The target is an AbrB family transcriptional regulator from Burkholderiales.

Target sequence: MNSALKLEHRHAGRRIVIPPGGVQGLRPGDLGVCAIGGGAEGWAVVHVGPRGDVADLGGDLYFGTHEEALSFAKELIDLWQAQQPGPSPE

Starting antibody Fv, with VH and VL each numbered sequentially: VH: QVQLVQSGAEVKKPGASVKVSCKASGYTFNKLPMNWVRQAPRQGLEWMGMILPSFGKDRYAQKFKDRVTMTRDTSTSTVYMELSSLRSEDTAVYYCAREELIELIVIGFAYWGQGTLVTVSS VL: DIVMTQTPLSLSVTPGQPASISCRSSESVVDRFGINKLYWYLHKPGQPPQLLIYLASNRLSGVPDRFSGSGSGTDFTLKISRVEAEDVGVYYCMQQRSSPYTFGGGTKVEIK

Modelled complex:
Amino acid sequence: MNSALKLEHRHAGRRIVIPPGGVQGLRPGDLGVCAIGGGAEGWAVVHVGPRGDVADLGGDLYFGTHEEALSFAKELIDLWQAQQPGPSPE
Amino acid sequence: QVQLVQSGAEVKKPGASVKVSCKASGYTFNKLPMNWVRQAPRQGLEWMGMILPSFGKDRYAQKFKDRVTMTRDTSTSTVYMELSSLRSEDTAVYYCAREELIELIVIGFAYWGQGTLVTVSS
Amino acid sequence: DIVMTQTPLSLSVTPGQPASISCRSSESVVDRFGINKLYWYLHKPGQPPQLLIYLASNRLSGVPDRFSGSGSGTDFTLKISRVEAEDVGVYYCMQQRSSPYTFGGGTKVEIK
Repeated sequence: MNSALKLEHRHAGRRIVIPPGGVQGLRPGDLGVCAIGGGAEGWAVVHVGPRGDVADLGGDLYFGTHEEALSFAKELIDLWQAQQPGPSPE
Repeated sequence: QVQLVQSGAEVKKPGASVKVSCKASGYTFNKLPMNWVRQAPRQGLEWMGMILPSFGKDRYAQKFKDRVTMTRDTSTSTVYMELSSLRSEDTAVYYCAREELIELIVIGFAYWGQGTLVTVSS
Repeated sequence: DIVMTQTPLSLSVTPGQPASISCRSSESVVDRFGINKLYWYLHKPGQPPQLLIYLASNRLSGVPDRFSGSGSGTDFTLKISRVEAEDVGVYYCMQQRSSPYTFGGGTKVEIK
């Protein structure tokens, strides 16, 4: 059986990464779907700002699967683009 | 603009339940957590819990865990907070509050409902 | 639970003079990514609370630049460089580092 976890996704021009090494593998502008406790404790959704600062977009919410976290990340991108209180990344 | 409109004031007897609604208007009601915060007379603000409407995930303060239920109705863009087994100390103004994103950073409770007074008296 | 302690409990300020409000948490409000999950709200009479400062030091759009937040870890300060009549109300800090989210006891600001 070929079970390849797709580690990089694009949505509306933004990169969403499932980084095997945690936030260290993320670049400015990325959203990250990060395993907590190797995935056994859930998945977090993060964003890396232009200066490399990391924000946890779910607050203290963790998702049960990486697919759920990925779906949340895509919805947040859509929300931000539709509401536009601020500019998109350059 | 996001606006949060809550149901009207309620008077209840001890032991009853109350269900407060919070209707979102504007863009996407169901993608960011809806929080509930209350303020009893002459007291500070107290966080009760939250629900993420899209995913049905909820988180309740331990103090309220066995008496509070937060639910959603996506067809009407409405979140509900139900508090059961009411006591006189539950007399308070109840607020719904939604988080917001700026530059894909969650920035705290940027939108608040107008508040709902719940009075619990014999 | 993270306990948030605000001082002073109240301030009576001559218009145009500065005000300073302290918020201390019982444990660090820095998240796993190094971000201070600390927020300031103003609760004016007859209105719902309004967000002023997010993540310790960032002013929300539309908040006058006379408001500033600073601090890290467990010690935070909100400053108003020149208090105006519209600044009257109760100021609350809040942490969002861990559930339950908790507010400080509030600082009432009045004009004398």

All structures and binding outcomes described here are computed predictions, not measurements.

## Candidate 1

Mutating K to R at VH position 57, in CDR-H2, leaves predicted binding about unchanged. Arginine keeps the salt bridge to target E68 and trades packing against F63 for a hydrogen bond to the Y62 backbone, apparently an even exchange. The starting design remains the parent.

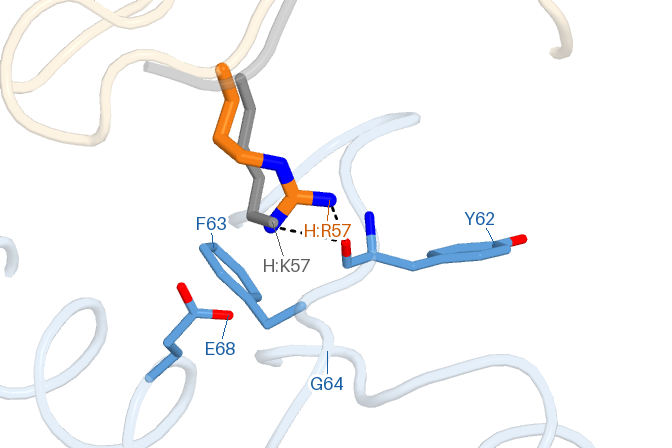
K to R at VH position 57 near target Y62, F63 and E68, with the old side chain gray, the new one orange and target residues blue. Dashes in these pictures mark polar contacts in a single prediction; some don't hold up in repeat predictions, and the text doesn't count them.

## Candidate 2

VH takes K to H at position 31, E to I at 103 and V to Y at 106, and VL takes F to I at 33. Computed binding goes down sharply. In the parent, VH K31 pairs with target E75, and VL F33 covers target V23, V46, V54 and D56. The mutant cannot be placed reliably, so the cause is unresolved.

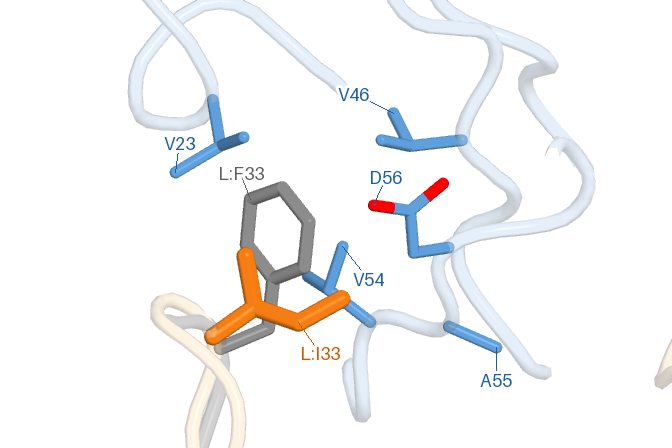
F to I at VL position 33, beside target V23, V46, V54 and D56.

## Candidate 3

This candidate combines L to W at position 32, L to Y at 52 and E to K at 103 in VH with S to I at VL position 99. It ranks far worse. The original leucines meet hydrophobic target residues, including L76, L79, F63 and F72. Larger rings may crowd this surface, but no dependable pose confirms it.

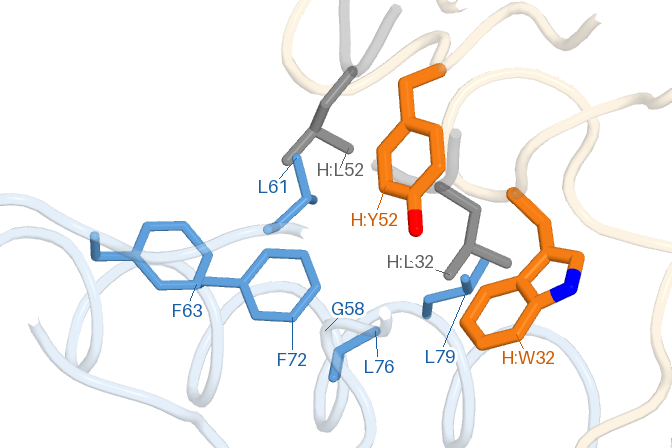
L to Y at VH position 52 and L to W at 32, with target F63, F72, L76 and L79.

## Candidate 4

R to H at position 59 and E to Y at 103 in VH accompany R to W at 32 and F to S at 33 in VL. The set is predicted to impair binding. It removes arginines that bond to target D60 and Y62, and the ring covering the target's valines. Where the replacements sit is uncertain.

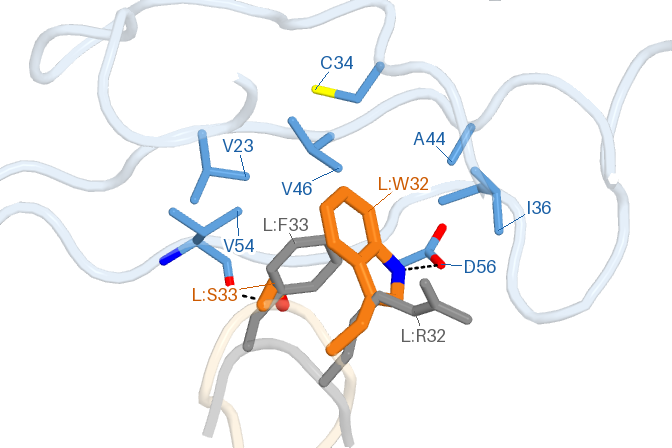
R to W at VL position 32 and F to S at 33, near target V23, I36, V46 and V54.

## Candidate 5

With K to I at VH position 57, the design comes out ahead in the prediction and becomes the parent. Isoleucine still lies against target F63 but gives up the E68 salt bridge, and some VH packing elsewhere is lost. Since lysine and arginine both form that bridge and rank lower, a compact hydrophobic group seems more useful here than a charge.

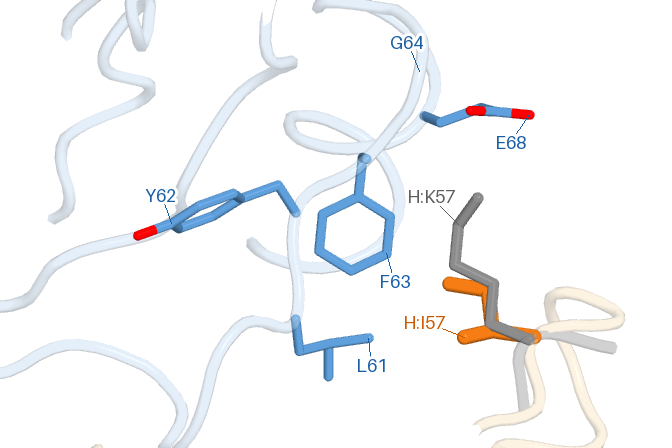
K to I at VH position 57, with target L61, F63 and E68.

## Candidate 6

S to T at VL position 99, in CDR-L3, is predicted to improve binding and is carried forward. Serine only grazes target D60, whereas threonine rests against G59. Glycine leaves the backbone of this target loop accessible, and the added methyl group may fit against it.

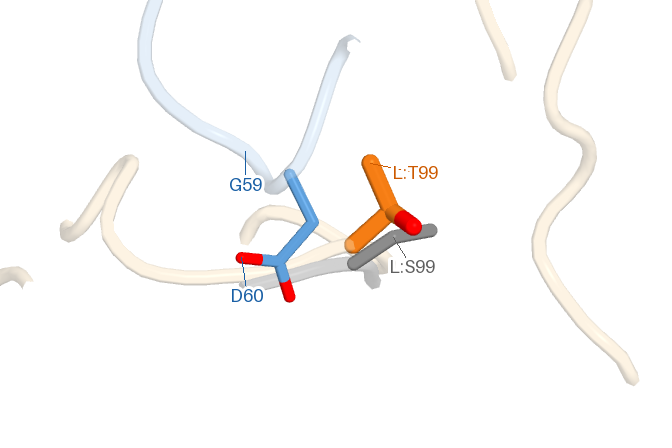
S to T at VL position 99, beside target G59 and D60.

## Candidate 7

I to E at VH position 102 joins three VL mutations: R to E at 32, S to Y at 98 and Y to L at 101. Predicted binding is greatly reduced. VL position 32 keeps its hydrogen bond to target Y62 but loses a salt bridge to E41, and now brings negative charge near target D56 and D60. Repulsion plausibly contributes, as may the looser contact of VL L101 with target G59.

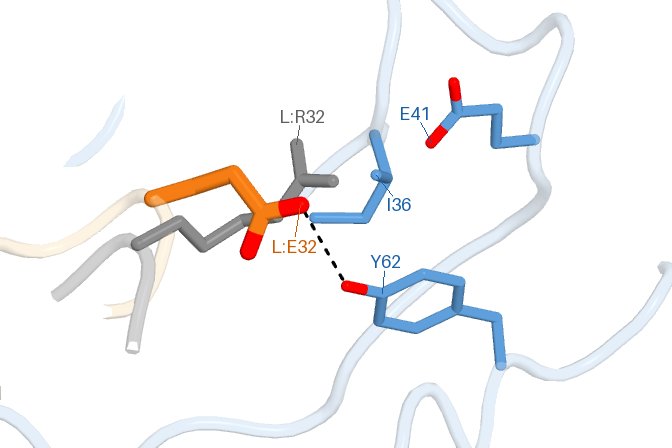
R to E at VL position 32, with target I36, E41 and Y62.

## Candidate 8

The mutations are L to W at position 52 and F to W at 55 in VH, plus R to F at 32 and T to H at 99 in VL. The candidate falls far behind in the prediction. VH L52 and F55 already share target F63 and F72, so two tryptophans may be too bulky, although the new arrangement is too uncertain to tell.

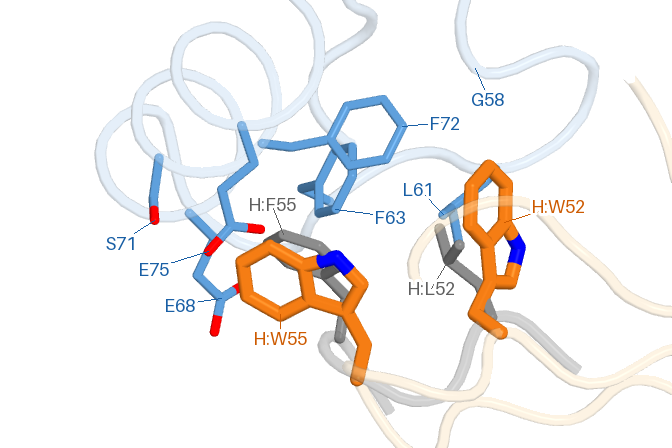
F to W at VH position 55 and L to W at 52, near target F63, S71 and F72.

## Candidate 9

L to M at VH position 104, in CDR-H3, ranks about level with the parent, which is retained. Methionine keeps leucine's contacts with target R14, H47, L76, I77 and W80 and also reaches L31. This site appears to accept either nonpolar chain.

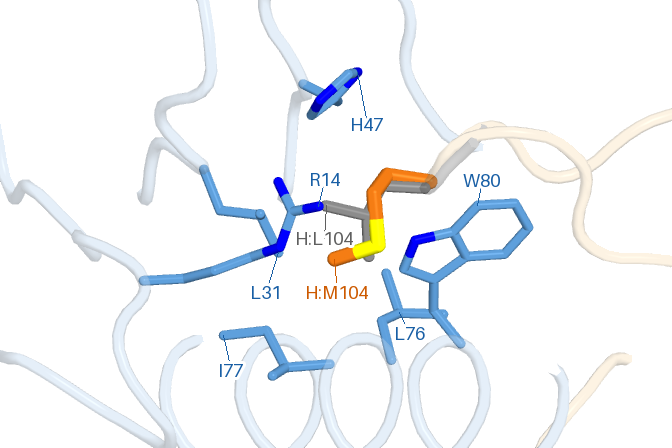
L to M at VH position 104, among target R14, L31, H47, I77 and W80.

## Candidate 10

VH receives K to H at position 31 and E to Y at 100, while VL receives F to M at 33 and Y to T at 101. Computed binding drops steeply. The salt bridge to target E75 becomes a hydrogen bond, VL M33 misses target V23 and D56, and VL T101 leaves target G59. New packing of VH Y100 on target Q83 evidently does not compensate.

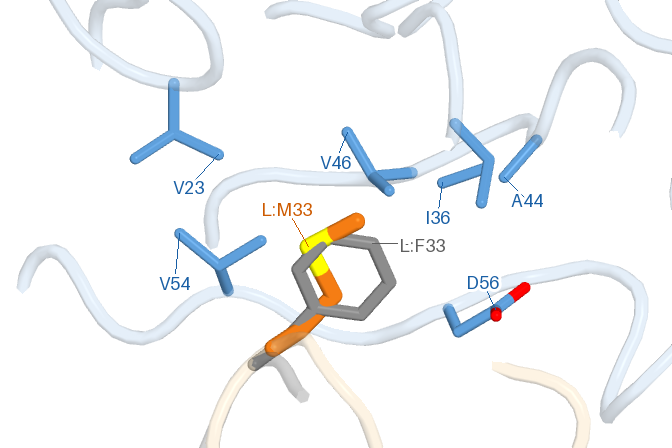
F to M at VL position 33, with target V23, V46, V54 and D56.

## Candidate 11

After L to F at VH position 104, predicted binding is reduced. The ring gains target L31 and L57 but loses L76, and VL R97 loses its salt bridge to target D60, although VL T99 gains hydrogen bonds there. A rigid ring may fit only by disturbing other parts of the interface.

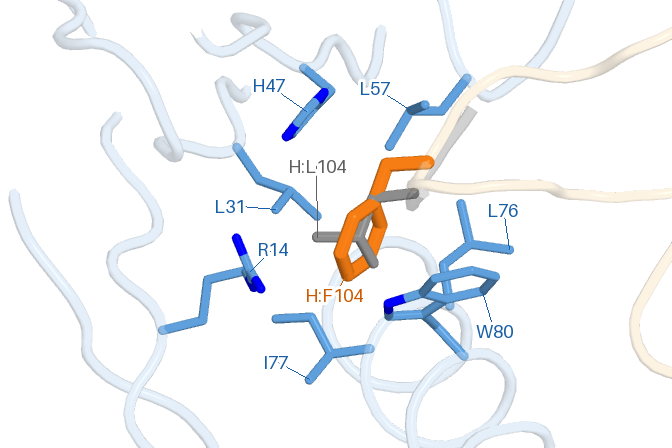
L to F at VH position 104, among target L31, H47, L57, L76 and W80.

## Candidate 12

Here VH carries L to H at position 52, R to D at 59 and L to K at 104, and VL carries F to Y at 33. The combination ranks far worse and yields no trustworthy pose. Burying lysine where leucine meets target L76, I77 and W80 would probably be costly, but its effect is not isolated.

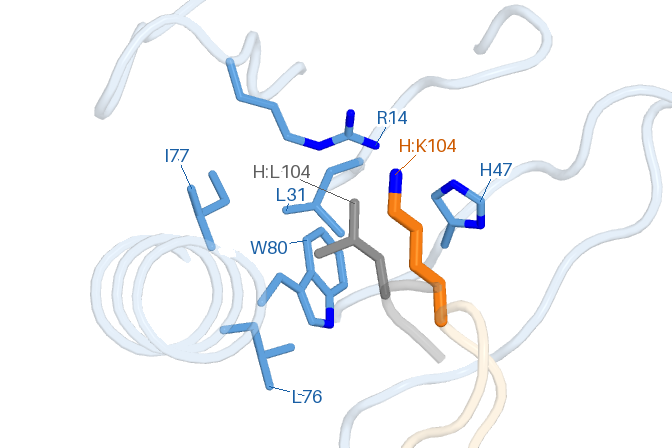
L to K at VH position 104, with target R14, H47, I77 and W80.

## Candidate 13

K to W at position 31, I to L at 57 and E to Q at 103 in VH come with R to Y at VL position 97. Together they are predicted to impair binding severely. Tryptophan reaches target F72, but the salt bridges to E75 and D60 disappear, as do hydrogen bonds to H47 and G59. The binder also shifts, and VH L101 loses target L79 and W80.

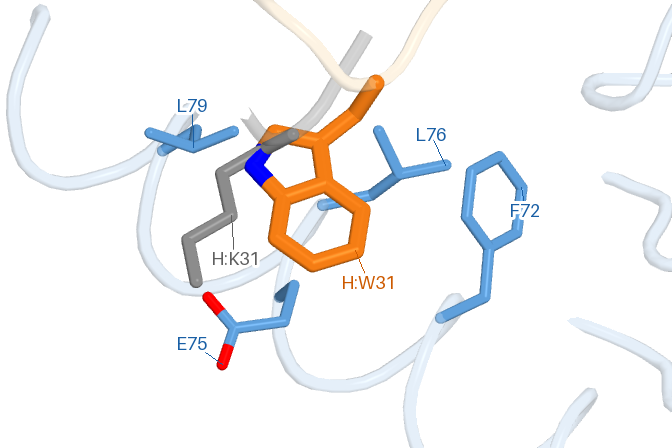
K to W at VH position 31, beside target F72, E75, L76 and L79.

## Candidate 14

This candidate has K to P at position 31 and L to M at 104 in VH, with F to Y at 33 and Q to V at 96 in VL. Computed binding goes up, and all four mutations pass into the parent.

Proline gives up the salt bridge and lies along the target helix at F72, E75, L76 and L79, while VH S54 hydrogen bonds to target E75. VL Y33 preserves phenylalanine's contacts, VH M104 stays against target W80, and VL V96 loses a backbone hydrogen bond to target G59. The broader helix contact is a plausible source of the gain, but no single mutation can be credited.

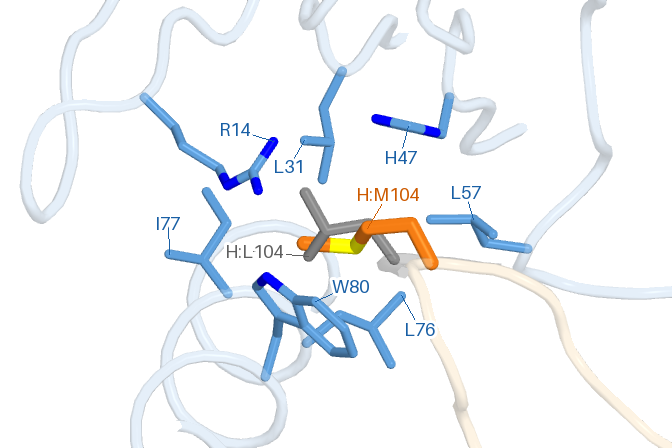
L to M at VH position 104, with target R14, H47, I77 and W80.

## Candidate 15

P to F at VH position 33, in CDR-H1, comes out behind in the prediction. Phenylalanine presses on target L61, which proline only brushes, but VH L52 loses that same residue and VH T28 loses target L79. The ring may displace existing packing, and removing proline may loosen the loop.

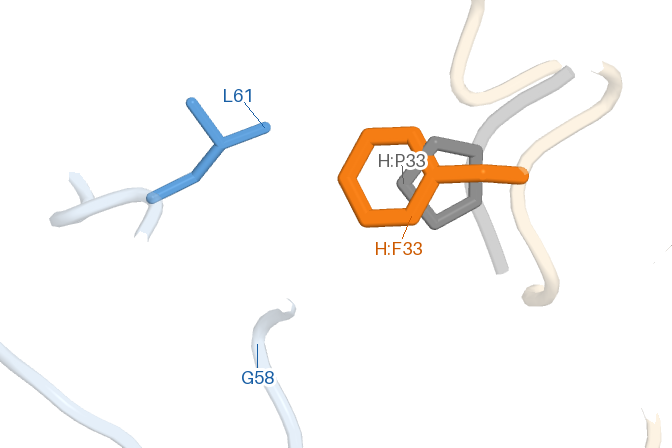
P to F at VH position 33, near target G58 and L61.

## Candidate 16

Predicted binding is essentially unchanged by E to D at VH position 103, so the parent stays. Both acids only skim target W80, with aspartate also approaching Q84. Such marginal contact may explain why the shorter chain matters little.

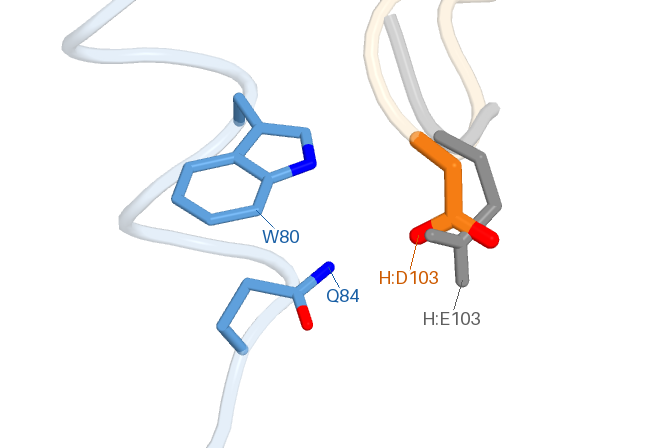
E to D at VH position 103, beside target W80 and Q84.

## Candidate 17

With M to Q at VH position 104, the design ranks far worse. Glutamine hydrogen bonds to target H47 and still meets W80, but loses R14 and I77. Because the two side chains are similar in size, polarity is the likely cause: the hydrogen bond may not repay stripping water from the amide.

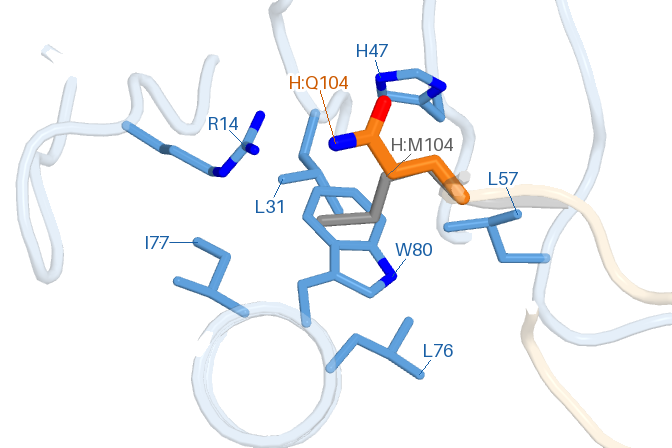
M to Q at VH position 104, among target R14, H47, I77 and W80.

## Candidate 18

Y to K at VL position 33, in CDR-L1, greatly reduces predicted binding. Tyrosine spans target V23, V46, V54 and D56, whereas lysine retains only V54 and forms no salt bridge with D56. This patch appears to need a broad ring more than a complementary charge.

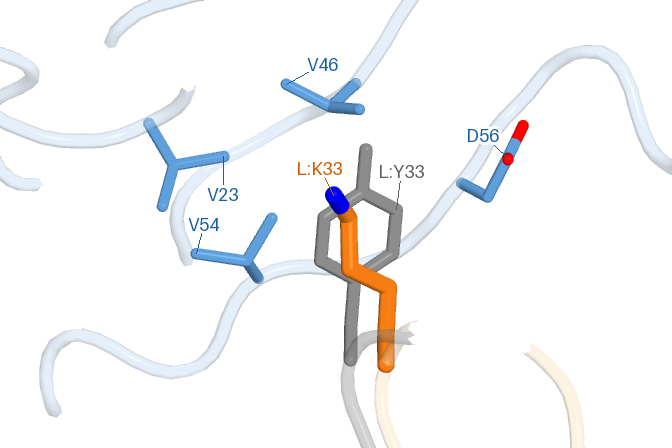
Y to K at VL position 33, with target V23, V46, V54 and D56.

## The final design

Candidate 14 is the best overall and ranks far above the start, with moderate confidence in its predicted interface. It carries P31, I57 and M104 in VH, and Y33, V96 and T99 in VL.

Final sequence: VH: QVQLVQSGAEVKKPGASVKVSCKASGYTFNPLPMNWVRQAPRQGLEWMGMILPSFGIDRYAQKFKDRVTMTRDTSTSTVYMELSSLRSEDTAVYYCAREELIEMIVIGFAYWGQGTLVTVSS VL: DIVMTQTPLSLSVTPGQPASISCRSSESVVDRYGINKLYWYLHKPGQPPQLLIYLASNRLSGVPDRFSGSGSGTDFTLKISRVEAEDVGVYYCMQVRSTPYTFGGGTKVEIK

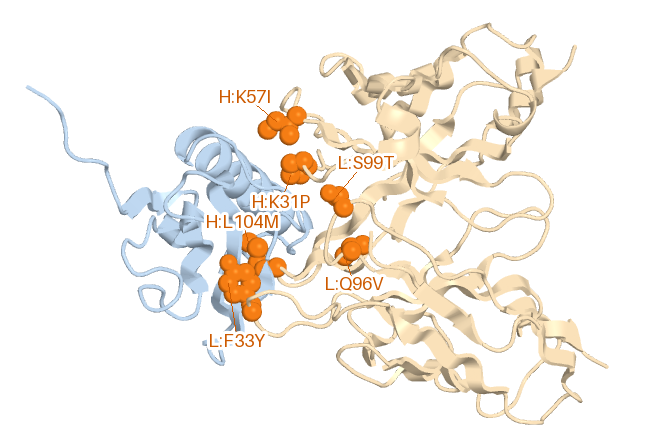
The final complex, with the target pale blue, the binder pale orange and side chains that differ from the start as orange spheres.

The predictions favor closely fitted hydrophobic contact at three sites. VH position 104 suits leucine or methionine against target H47, I77 and W80. VL position 33 suits phenylalanine or tyrosine over target V23, V46 and V54. VH L52, F55 and I57 gather around target F63, where isoleucine outranks either basic residue tried at position 57.

Around these sites, the favored design places VH P31, L32 and L101 along the target helix bearing L76 and L79, and VL T99 at the target's G59–D60 loop. It keeps VH R59 and VL R32 for polar bonds to target D60 and Y62. Of these, only threonine has support from a single mutation.

The predictions argue against glutamine or a rigid ring at VH position 104, lysine at VL position 33 and a bulky ring at VH position 33. Less certainly, because the mutations come in groups, they also disfavor larger rings at VH positions 52 and 55 and added negative charge near target D56 and D60.